Designing a helical minibinder against a HEPN domain protein

How can a small protein grip a surface where nonpolar side chains lie among lysines and arginines? It must cover the greasy parts without stranding the charges. That is the problem posed by this site on a HEPN domain-containing protein from unclassified Euryarchaeota.

Target sequence: MARRKSSLAASEEWFRKARRNLRVANANLDAGFVDVAAFYAQQAAEFALKALQIHRTGQFGRIHDLTRLSRELSAPPRILKLAALVTPAYVAARYPDAGGKITRRLAESMMEAARRIVRWVRRQMV

The starting binder has two helices and an acidic tail: MSDEEIIRKASELHDYAEEAYRAARSGSGSSADSDILSDYFYYAALAFLEKHIEDFFDDDDDDDD

In silico complex, binder last:
């Protein structure tokens, strides 16, 4: 089985899940679950960046630090900043009350950062 | 604040929170101090991000036509 075909299918699957995570994040923000929205924004960015990693190299690592992952993908500084902004949101899943300190303003910013990262990744996956 | 500086500061706070989180999971008898420290750095990271939100977004027009 050709590695390239398998990697492209896996890459598109991860990217599709990234977009699904954005929809889940937006629905939770609208419902007032701002910590859940932030978490899914982080998951969307992570899945998009891993889709790009698979697209270029055929495999992915287990890095949760999205700034580091973005650097390995040669992301420009504007994307590195957005990755750094969204990275801490995954911690909300560790503790039932850890995300209680994420304000709506911060969650909205993490959502926008995630949207921009996903858009950037799509452009890299031509 | 420069792009490199804001990225570094956000990453440092997150790294400290991660380090404390892992220490709390190391299996030592008392992890209460490590849990407090993890919470402290996590909240410090979130506070830094919120204070500097505008610095993370370029004044670009990626959303413009």
């Amino acid at each position: 089985m050709a590695r390239r075909k398998s990697s492209l299918a896996a890459s598109e699957e991860w990217f599709r899940k990234a977009r699904r995570n954005l929809r889940v994040a937006n629905a939770n923000l609208d419902a007032g679950f701002v910590d859940v929205a932030a978490f899914y924004a982080q998951q969307a960015a992570e899945f998009a960046l891993k889709a790009l990693q698979i697209h270029r190299t055929g495999q992915f690592g287990r890095i949760h630090d999205l700034t580091r992952l973005s650097r390995e993908l040669s992301a420009p500084p504007r994307i590195l900043k957005l990755a750094a902004l969204v990275t801490p949101a995954y911690v909300a899943a560790r503790y039932p009350d850890a995300g209680g300190k994420i304000t709506r303003r911060l969650a909205e910013s993490m959502m926008e950062a995630a949207r921009r990262i996903v858009r950037w990744v799509r452009r890299q996956m031509v | 604040m420069s792009d490199e500086e804001i990225i570094r500061k956000a990453s440092e706070l997150h790294d400290y929170a991660e380090e404390a989180y892992r220490a709390a999971r190391s299996g030592s008898g008392s992890s209460a101090d490590s849990d407090i420290l993890s919470d402290y750095f996590y909240y410090a990271a979130l506070a830094f991000l919120e204070k500097h939100i505008e610095d993370f977004f370029d004044d670009d027009d990626d959303d413009d036509d």

All structures and binding effects here are computational predictions, with no experimental measurements behind them. Each variant is compared with the baseline, the best design so far. Edited residues belong to the binder, and the partners they touch belong to the target.

What happens with Ile7Asp, Glu18Asp, Glu54Trp and Asp63Glu? Binder Ile7 rests on target Leu80 and Lys81, while Glu18 hydrogen-bonds to Tyr90 and pairs with Arg94. Glu54 and Asp63 form salt bridges to Arg105 and Arg119.

Result: The variant is predicted to be strongly deleterious, with no reliable docking. A carboxylate against Leu80 is a plausible cause, though the other edits could contribute.

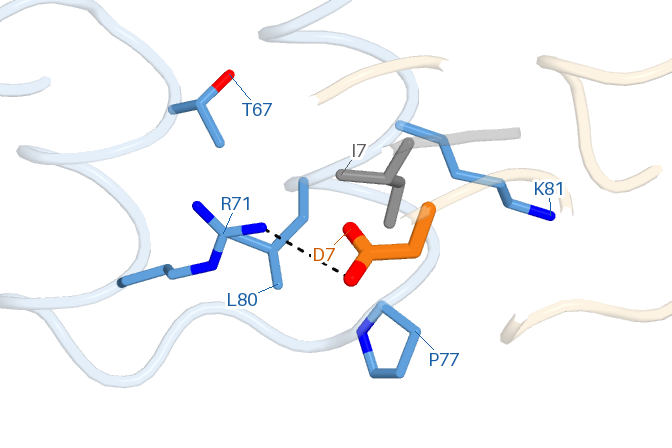
Ile7Asp near target Leu80 and Lys81, with the old side chain gray, the new one orange and target residues blue. Only one of the repeated predictions is pictured each time, with dashes for its possible hydrogen bonds; a bond that most other predictions lack is treated as absent in the text.

How about Ile7Ala, Ala10Asp, Glu18Pro and Asp62Glu? Ile7 and Glu18 have the partners just described, Ala10 grazes Ala84, and Asp62 has no lasting contact.

Result: A strongly deleterious effect is predicted, and the binder's placement becomes uncertain. Alanine offers less nonpolar surface, aspartate puts charge beside Ala84, and proline can disrupt the first helix.

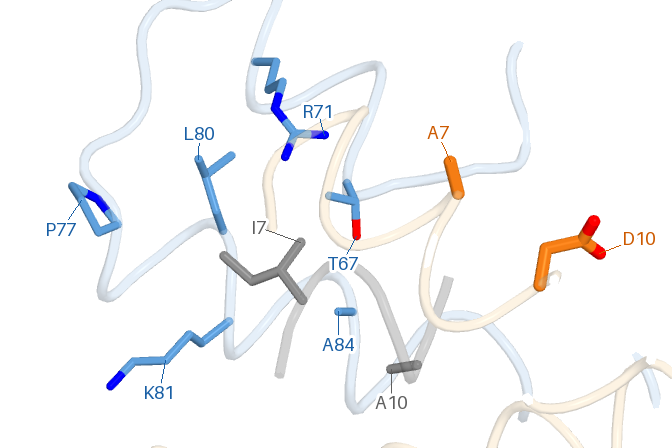
Ile7Ala and Ala10Asp, laid onto the baseline's pose, near target Leu80, Lys81 and Ala84.

What do Glu18Tyr and Asp60Gln do? Glu18 engages Tyr90 and Arg94, whereas Asp60 has no steady partner.

Result: The pair is predicted to be neutral, so the baseline stays. Tyr18 lies against Tyr90, Gln60 remains free, and binder Tyr42 loses Pro88. Ring packing may compensate for the lost polar bonds, and the Arg94 salt bridge appears dispensable.

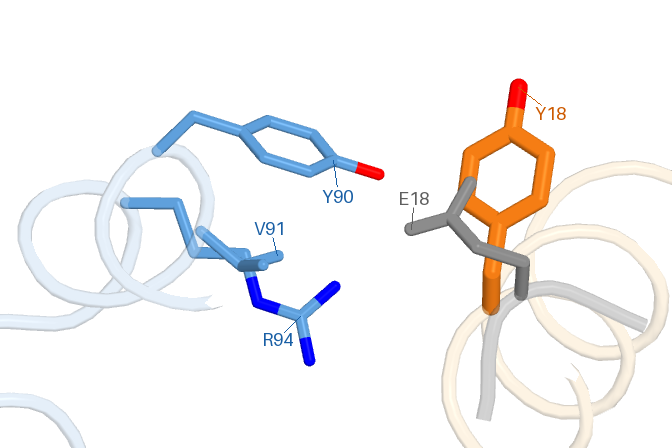
Glu18Tyr beside target Tyr90, Val91 and Arg94.

What follows from Ile6Asp and Glu18Gln? Ile6 leans on Lys81, and Glu18 again starts with Tyr90 and Arg94.

Result: These edits are predicted to be strongly deleterious, leaving no trustworthy pose. Since position 18 can lose its charge, suspicion falls more on Asp6, which is poorly suited to covering the hydrocarbon stem of a lysine.

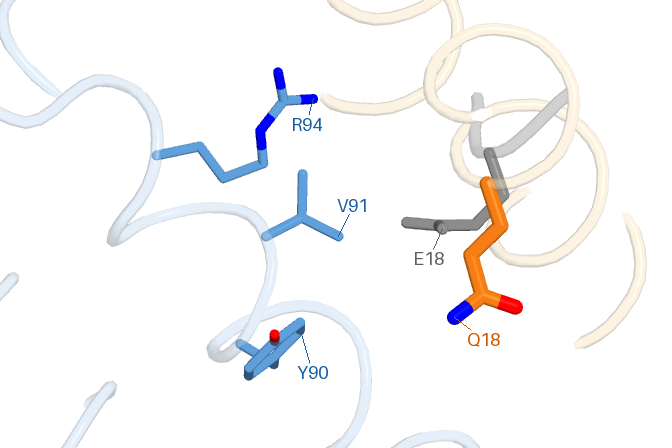
Glu18Gln beside target Tyr90, Val91 and Arg94.

How do Tyr42Lys and Glu50Ala fare? In the second helix, Tyr42 covers Pro88, Val91 and Ala98. Glu50 hydrogen-bonds to Thr103 and makes a backbone hydrogen bond with Arg105.

Result: The prediction is deleterious. Lys42 reaches Val91, Tyr95 and Ala98 but misses Pro88, and Ala50 keeps only the Arg105 bond. Both the charge on a nonpolar patch and the loss of Thr103 may matter.

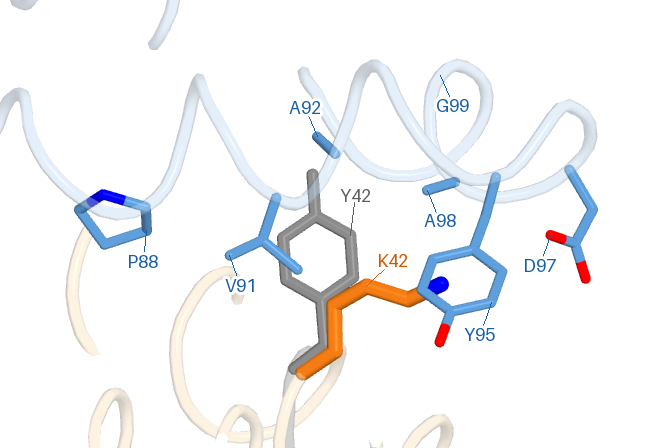
Tyr42Lys among target Pro88, Val91, Tyr95 and Ala98.

What about Leu46Ser with Phe56Leu? Leu46 sits against Lys101, Ile102 and Leu106, and Phe56 against Lys81, Ala84 and Leu85.

Result: Together they are predicted to be strongly deleterious, and no dependable complex emerges. Both shrink hydrophobic side chains, probably leaving too little buried surface.

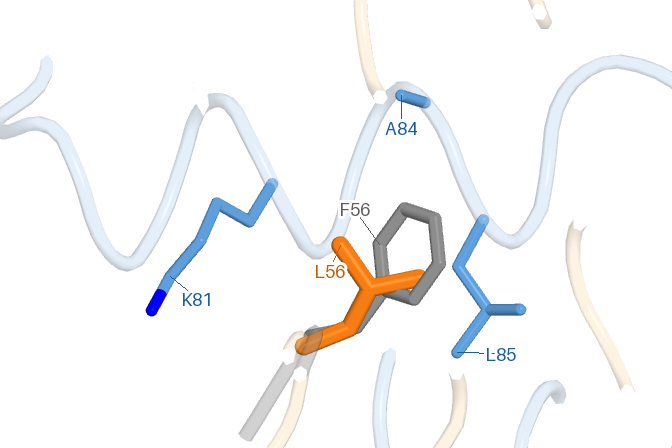
Phe56Leu near target Lys81, Ala84 and Leu85.

What comes of Ile7Trp, Tyr43Asp, Phe56Asp and Phe57Leu? Ile7 meets Leu80 and Lys81, Tyr43 meets Lys101, and Phe56 covers Lys81, Ala84 and Leu85. Phe57 spans Leu82, Leu85, Ser109, Glu112, Ala113 and Arg116.

Result: The set is predicted to be strongly deleterious, with its docking unresolved. Charge against Leu85 or excess bulk at position 7 could be responsible.

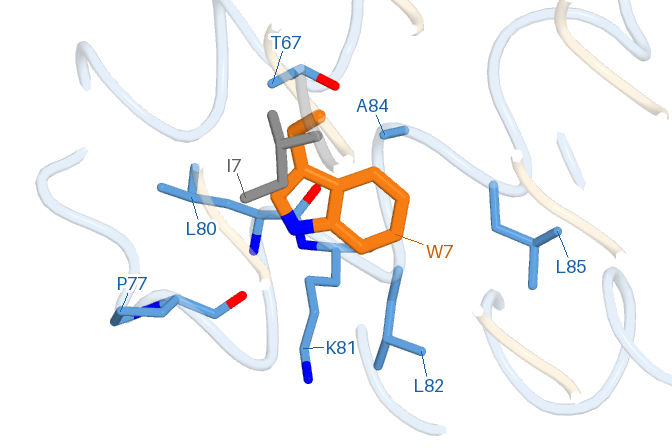
Ile7Trp, laid onto the baseline's pose, near target Leu80, Lys81 and Ala84.

And Ile7Tyr, Tyr21Glu, Phe56Ala and Asp58Trp? Ile7, Phe56 and Asp58 all meet Lys81, the last through a salt bridge, while Tyr21 lies on Arg94 and Tyr95.

Result: Strongly deleterious is the prediction, with no convincing placement. Remodelling so much of the surface around Lys81 may undo both packing and charge pairing.

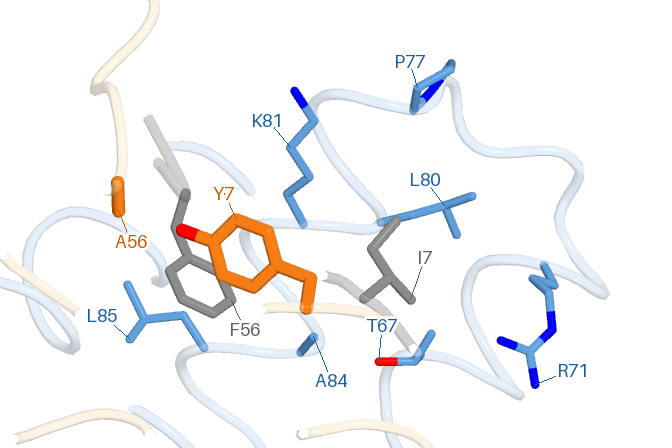
Ile7Tyr and Phe56Ala around target Leu80, Lys81, Ala84 and Leu85.

What is the effect of His14Tyr, Arg25Glu, Tyr43Ala and Phe57Leu? His14 touches Thr87 and Tyr90, Arg25 has no regular partner, Tyr43 touches Lys101, and Phe57 fills the patch around Leu85 and Ala113.

Result: This variant is predicted to be beneficial and becomes the baseline, carrying all four edits forward. Tyr14 covers Thr87 and Pro88, Glu25 stays free, and Ala43 retains Lys101. Leu57 keeps Leu85, Ser109 and Ala113 and makes a backbone hydrogen bond with Arg116.

Elsewhere, binder Asp59 gains Arg78 and Lys81, Tyr42 trades Pro88 for a hydrogen bond to Arg94, and Glu18 loses its bond to Tyr90. Better seating and a more negative binder may suit this basic site, but no edit can be credited alone.

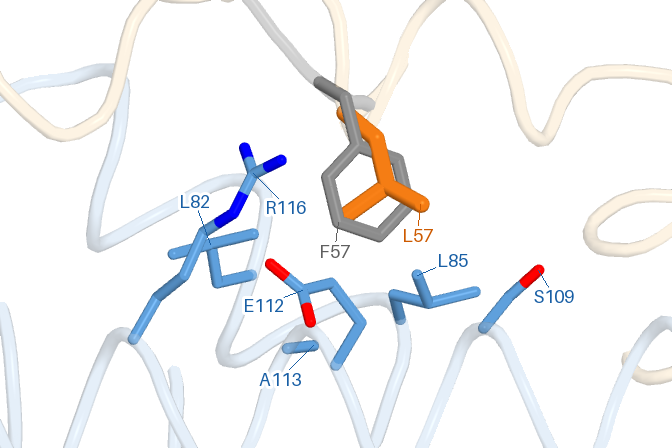
Phe57Leu among target Leu85, Ser109, Ala113 and Arg116.

How do Asp35Gln and Tyr42Phe compare? Asp35 has no steady contact. Tyr42 now touches Val91 and Tyr95 and hydrogen-bonds to Arg94.

Result: The edits are predicted to be beneficial, and both enter the baseline. Phe42 nestles among Pro88, Val91, Ala92, Tyr95 and Gly100, while binder Ala43 and Leu46 gain Gly99 and Gly100. Without its hydroxyl, the ring probably settles better into this largely nonpolar patch. Gln35 touches nothing consistently, though an indirect contribution is possible.

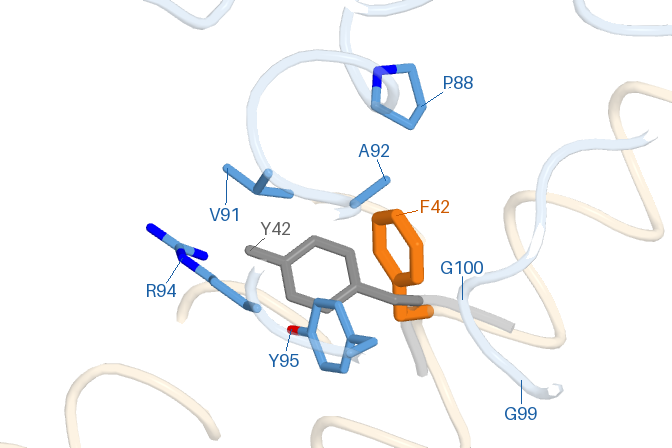
Tyr42Phe among target Pro88, Val91, Ala92, Tyr95 and Gly100.

What happens with Ile7Val and Asp39Asn? Ile7 rests on Leu80 and Lys81, and Asp39 only brushes Tyr95.

Result: A neutral effect is predicted, and neither edit is kept. Val7 holds the same partners, and Asn39 settles against Tyr95. A slightly smaller branched side chain seems sufficient at position 7.

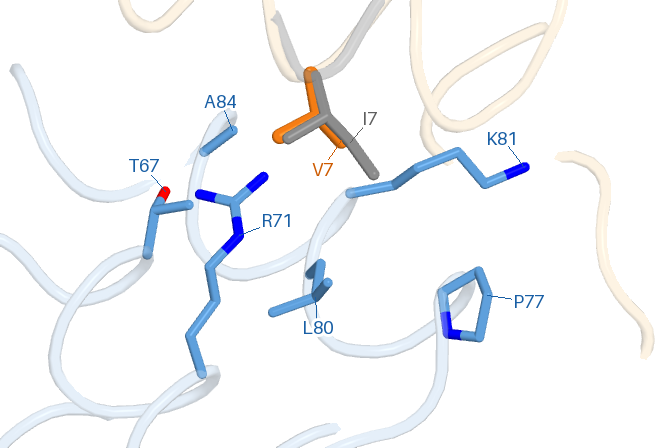
Ile7Val beside target Leu80 and Lys81.

What do Ala43Phe, Glu50Asp, Leu57Glu and Asp61Leu do? Ala43 touches Gly99, Glu50 bonds to Thr103 and Arg105, Leu57 covers the Leu85 patch, and Asp61 pairs with Arg78 and Arg119.

Result: They are predicted to be strongly deleterious. The binder shifts, with Phe43 on Ala98, Asp50 on Thr103 and Leu106, and Leu61 on Leu82 and Ser109. Glu57 loses steady contact, suggesting that this patch rejects a carboxylate, and the salt bridges from position 61 also vanish.

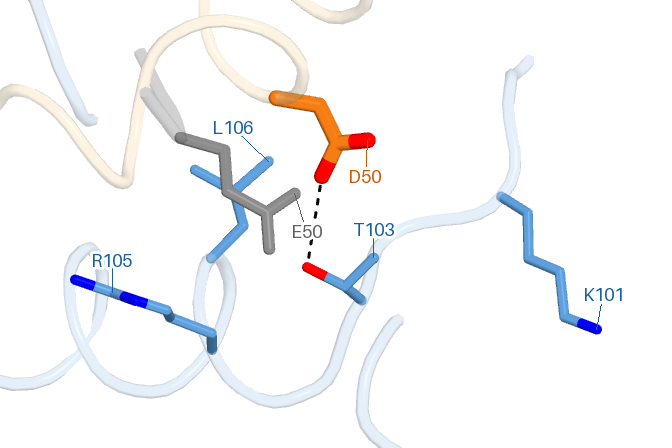
Glu50Asp near target Thr103, Arg105 and Leu106.

How about Ser38Leu and Leu49Trp? Ser38 hydrogen-bonds to Tyr95, and Leu49 sits on Leu85 and Pro88.

Result: The predicted effect is strongly deleterious. Leu38 touches Tyr95 without the hydrogen bond. Trp49 adds Ala84 and Leu106 and bonds to the target backbone, but binder Tyr14 loses Thr87 and Pro88, and Ile7 loses Lys81. The large ring may displace the first helix.

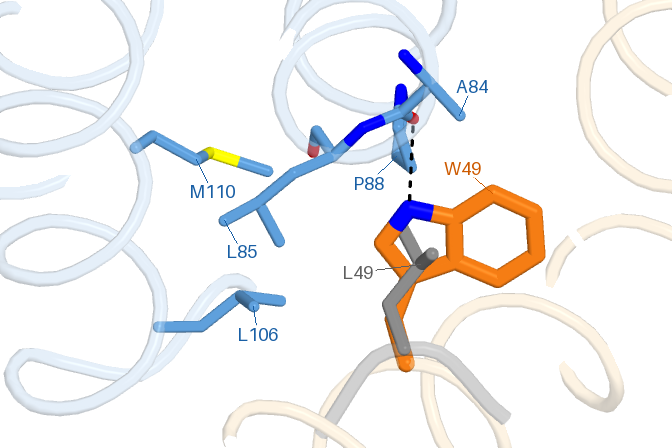
Leu49Trp among target Ala84, Leu85, Pro88 and Leu106.

What follows from Tyr21Gln, Ile53Gln, Phe56Glu and Asp61Val? Tyr21 lies on Arg94, Ile53 on Arg105, Leu106 and Ser109, and Phe56 on Lys81 and Leu85. Asp61 bridges Arg78 and Arg119.

Result: The combination is predicted to be strongly deleterious and yields no credible docking. Polar groups probably suit the target's leucines poorly, and valine cannot pair with arginine.

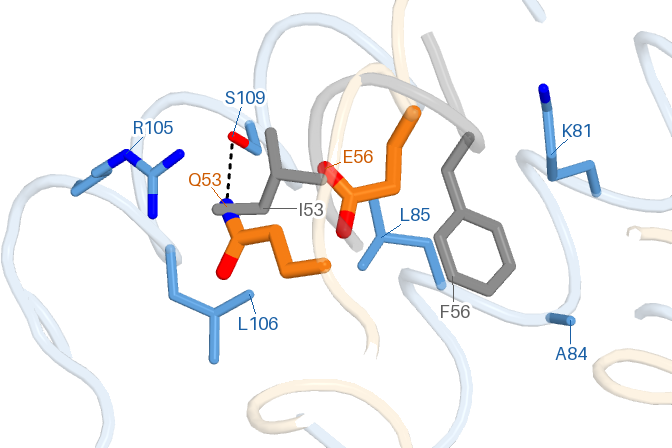
Ile53Gln and Phe56Glu near target Lys81, Leu85, Arg105 and Leu106.

How do Ala10Leu and Asp55Ile fare? Ala10 grazes Ala84, and Asp55 makes a backbone hydrogen bond with Lys81.

Result: This pair is predicted to be strongly deleterious. Leu10 and Ile55 only skim those partners, while binder Ile6, Ile7 and Leu46 lose Lys81, Leu80 and Leu106, respectively. Despite a new salt bridge from Glu50 to Arg105, the added bulk seems to loosen existing packing.

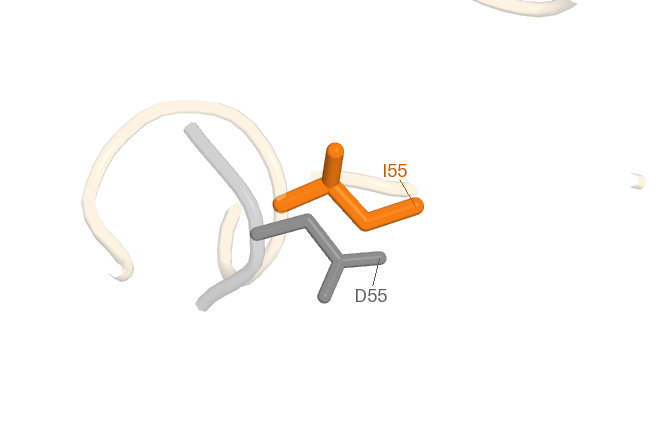
Asp55Ile, with no target residue close enough to be drawn.

What comes of Ile6Gln, Glu18Asp, Leu49Phe and Asp61Glu? Ile6 touches Lys81, Glu18 pairs with Arg94, Leu49 covers Leu85 and Pro88, and Asp61 pairs with Arg78 and Arg119.

Result: A strongly deleterious outcome is predicted, without a reliable pose. Polarity at position 6 and a ring at 49 both echo earlier setbacks, but their effects cannot be separated.

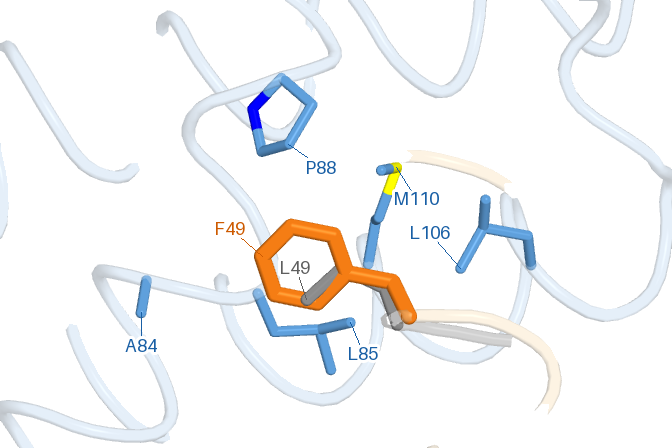
Leu49Phe near target Leu85, Pro88 and Leu106.

What about Ile53Met with Asp61Tyr? Ile53 lies against Arg105, Leu106 and Ser109, and Asp61 holds Arg78 and Arg119.

Result: The variant is predicted to be deleterious. Met53 keeps the same partners, but Tyr61 finds none, making the lost salt bridges the likelier cause. Binder Phe42 also slips off Ala92.

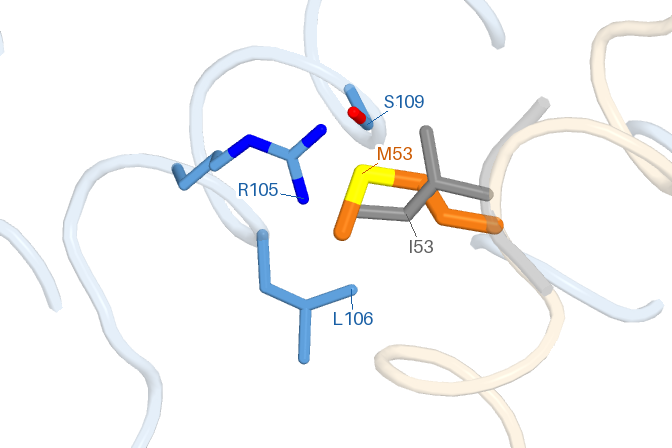
Ile53Met beside target Arg105, Leu106 and Ser109.

What is the effect of Asp3Leu and Phe42Tyr? Asp3 touches Pro77 and pairs with Lys81, while Phe42 occupies the patch around Val91.

Result: These edits are predicted to be strongly deleterious. Leu3 keeps both neighbors but loses the salt bridge. Tyr42 retains Pro88 and Val91 and meets Ala98, giving up Ala92, Tyr95 and Gly100. This supports a preference for phenylalanine, although the lost charge may matter too.

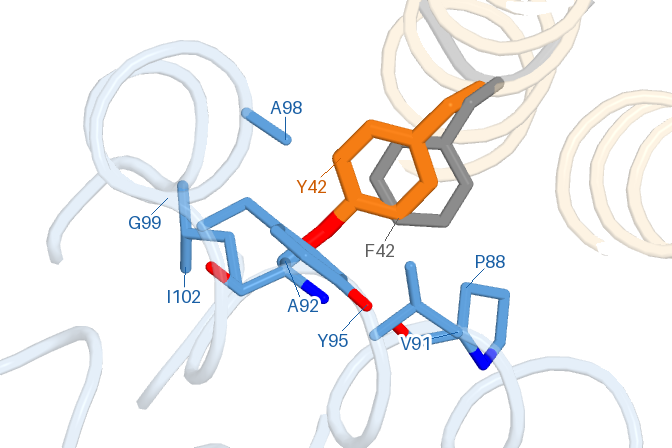
Phe42Tyr among target Pro88, Val91, Ala92, Tyr95 and Ala98.

The best design overall carries His14Tyr, Arg25Glu, Asp35Gln, Tyr42Phe, Tyr43Ala and Phe57Leu. It is predicted to be far better than the start, with a confidently modelled interface.

Final sequence: MSDEEIIRKASELYDYAEEAYRAAESGSGSSADSQILSDYFFAAALAFLEKHIEDFLDDDDDDDD

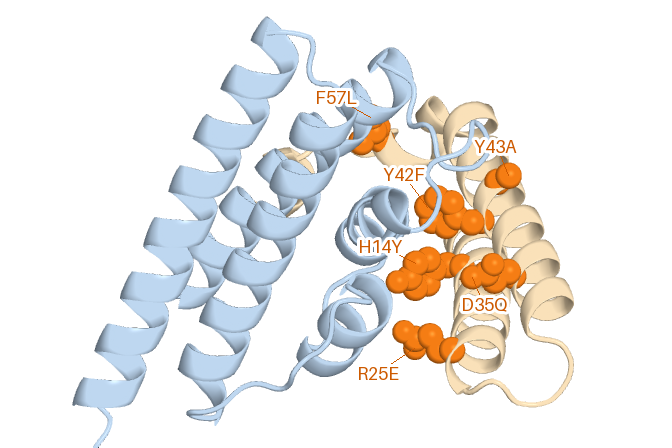
The final complex, with the target pale blue, the binder pale orange and side chains that differ from the start as orange spheres.

What does this target want from a binder? The predictions favor a hydrophobic stripe along the second helix: Phe42 at target Pro88 and Val91, Leu46 and Ile53 at Leu106, and Leu49, Phe56 and Leu57 around Leu85. On the first helix, they favor Ile6 on Lys81, isoleucine or valine at position 7, and Tyr14 over Thr87 and Pro88. Position 18 accepts glutamate or tyrosine.

Around this core, the favored design pairs binder Asp3, Asp58 and Asp59 with target Lys81, and Asp61 with Arg78 and Arg119. Ser38 and Glu50 supply hydrogen bonds to Tyr95 and Thr103. Because the edits came in groups, these preferences are inferences, but the predictions argue against polar or charged replacements in the hydrophobic stripe, extra bulk at positions 7, 10 and 49, and removing the acids at 3 and 61.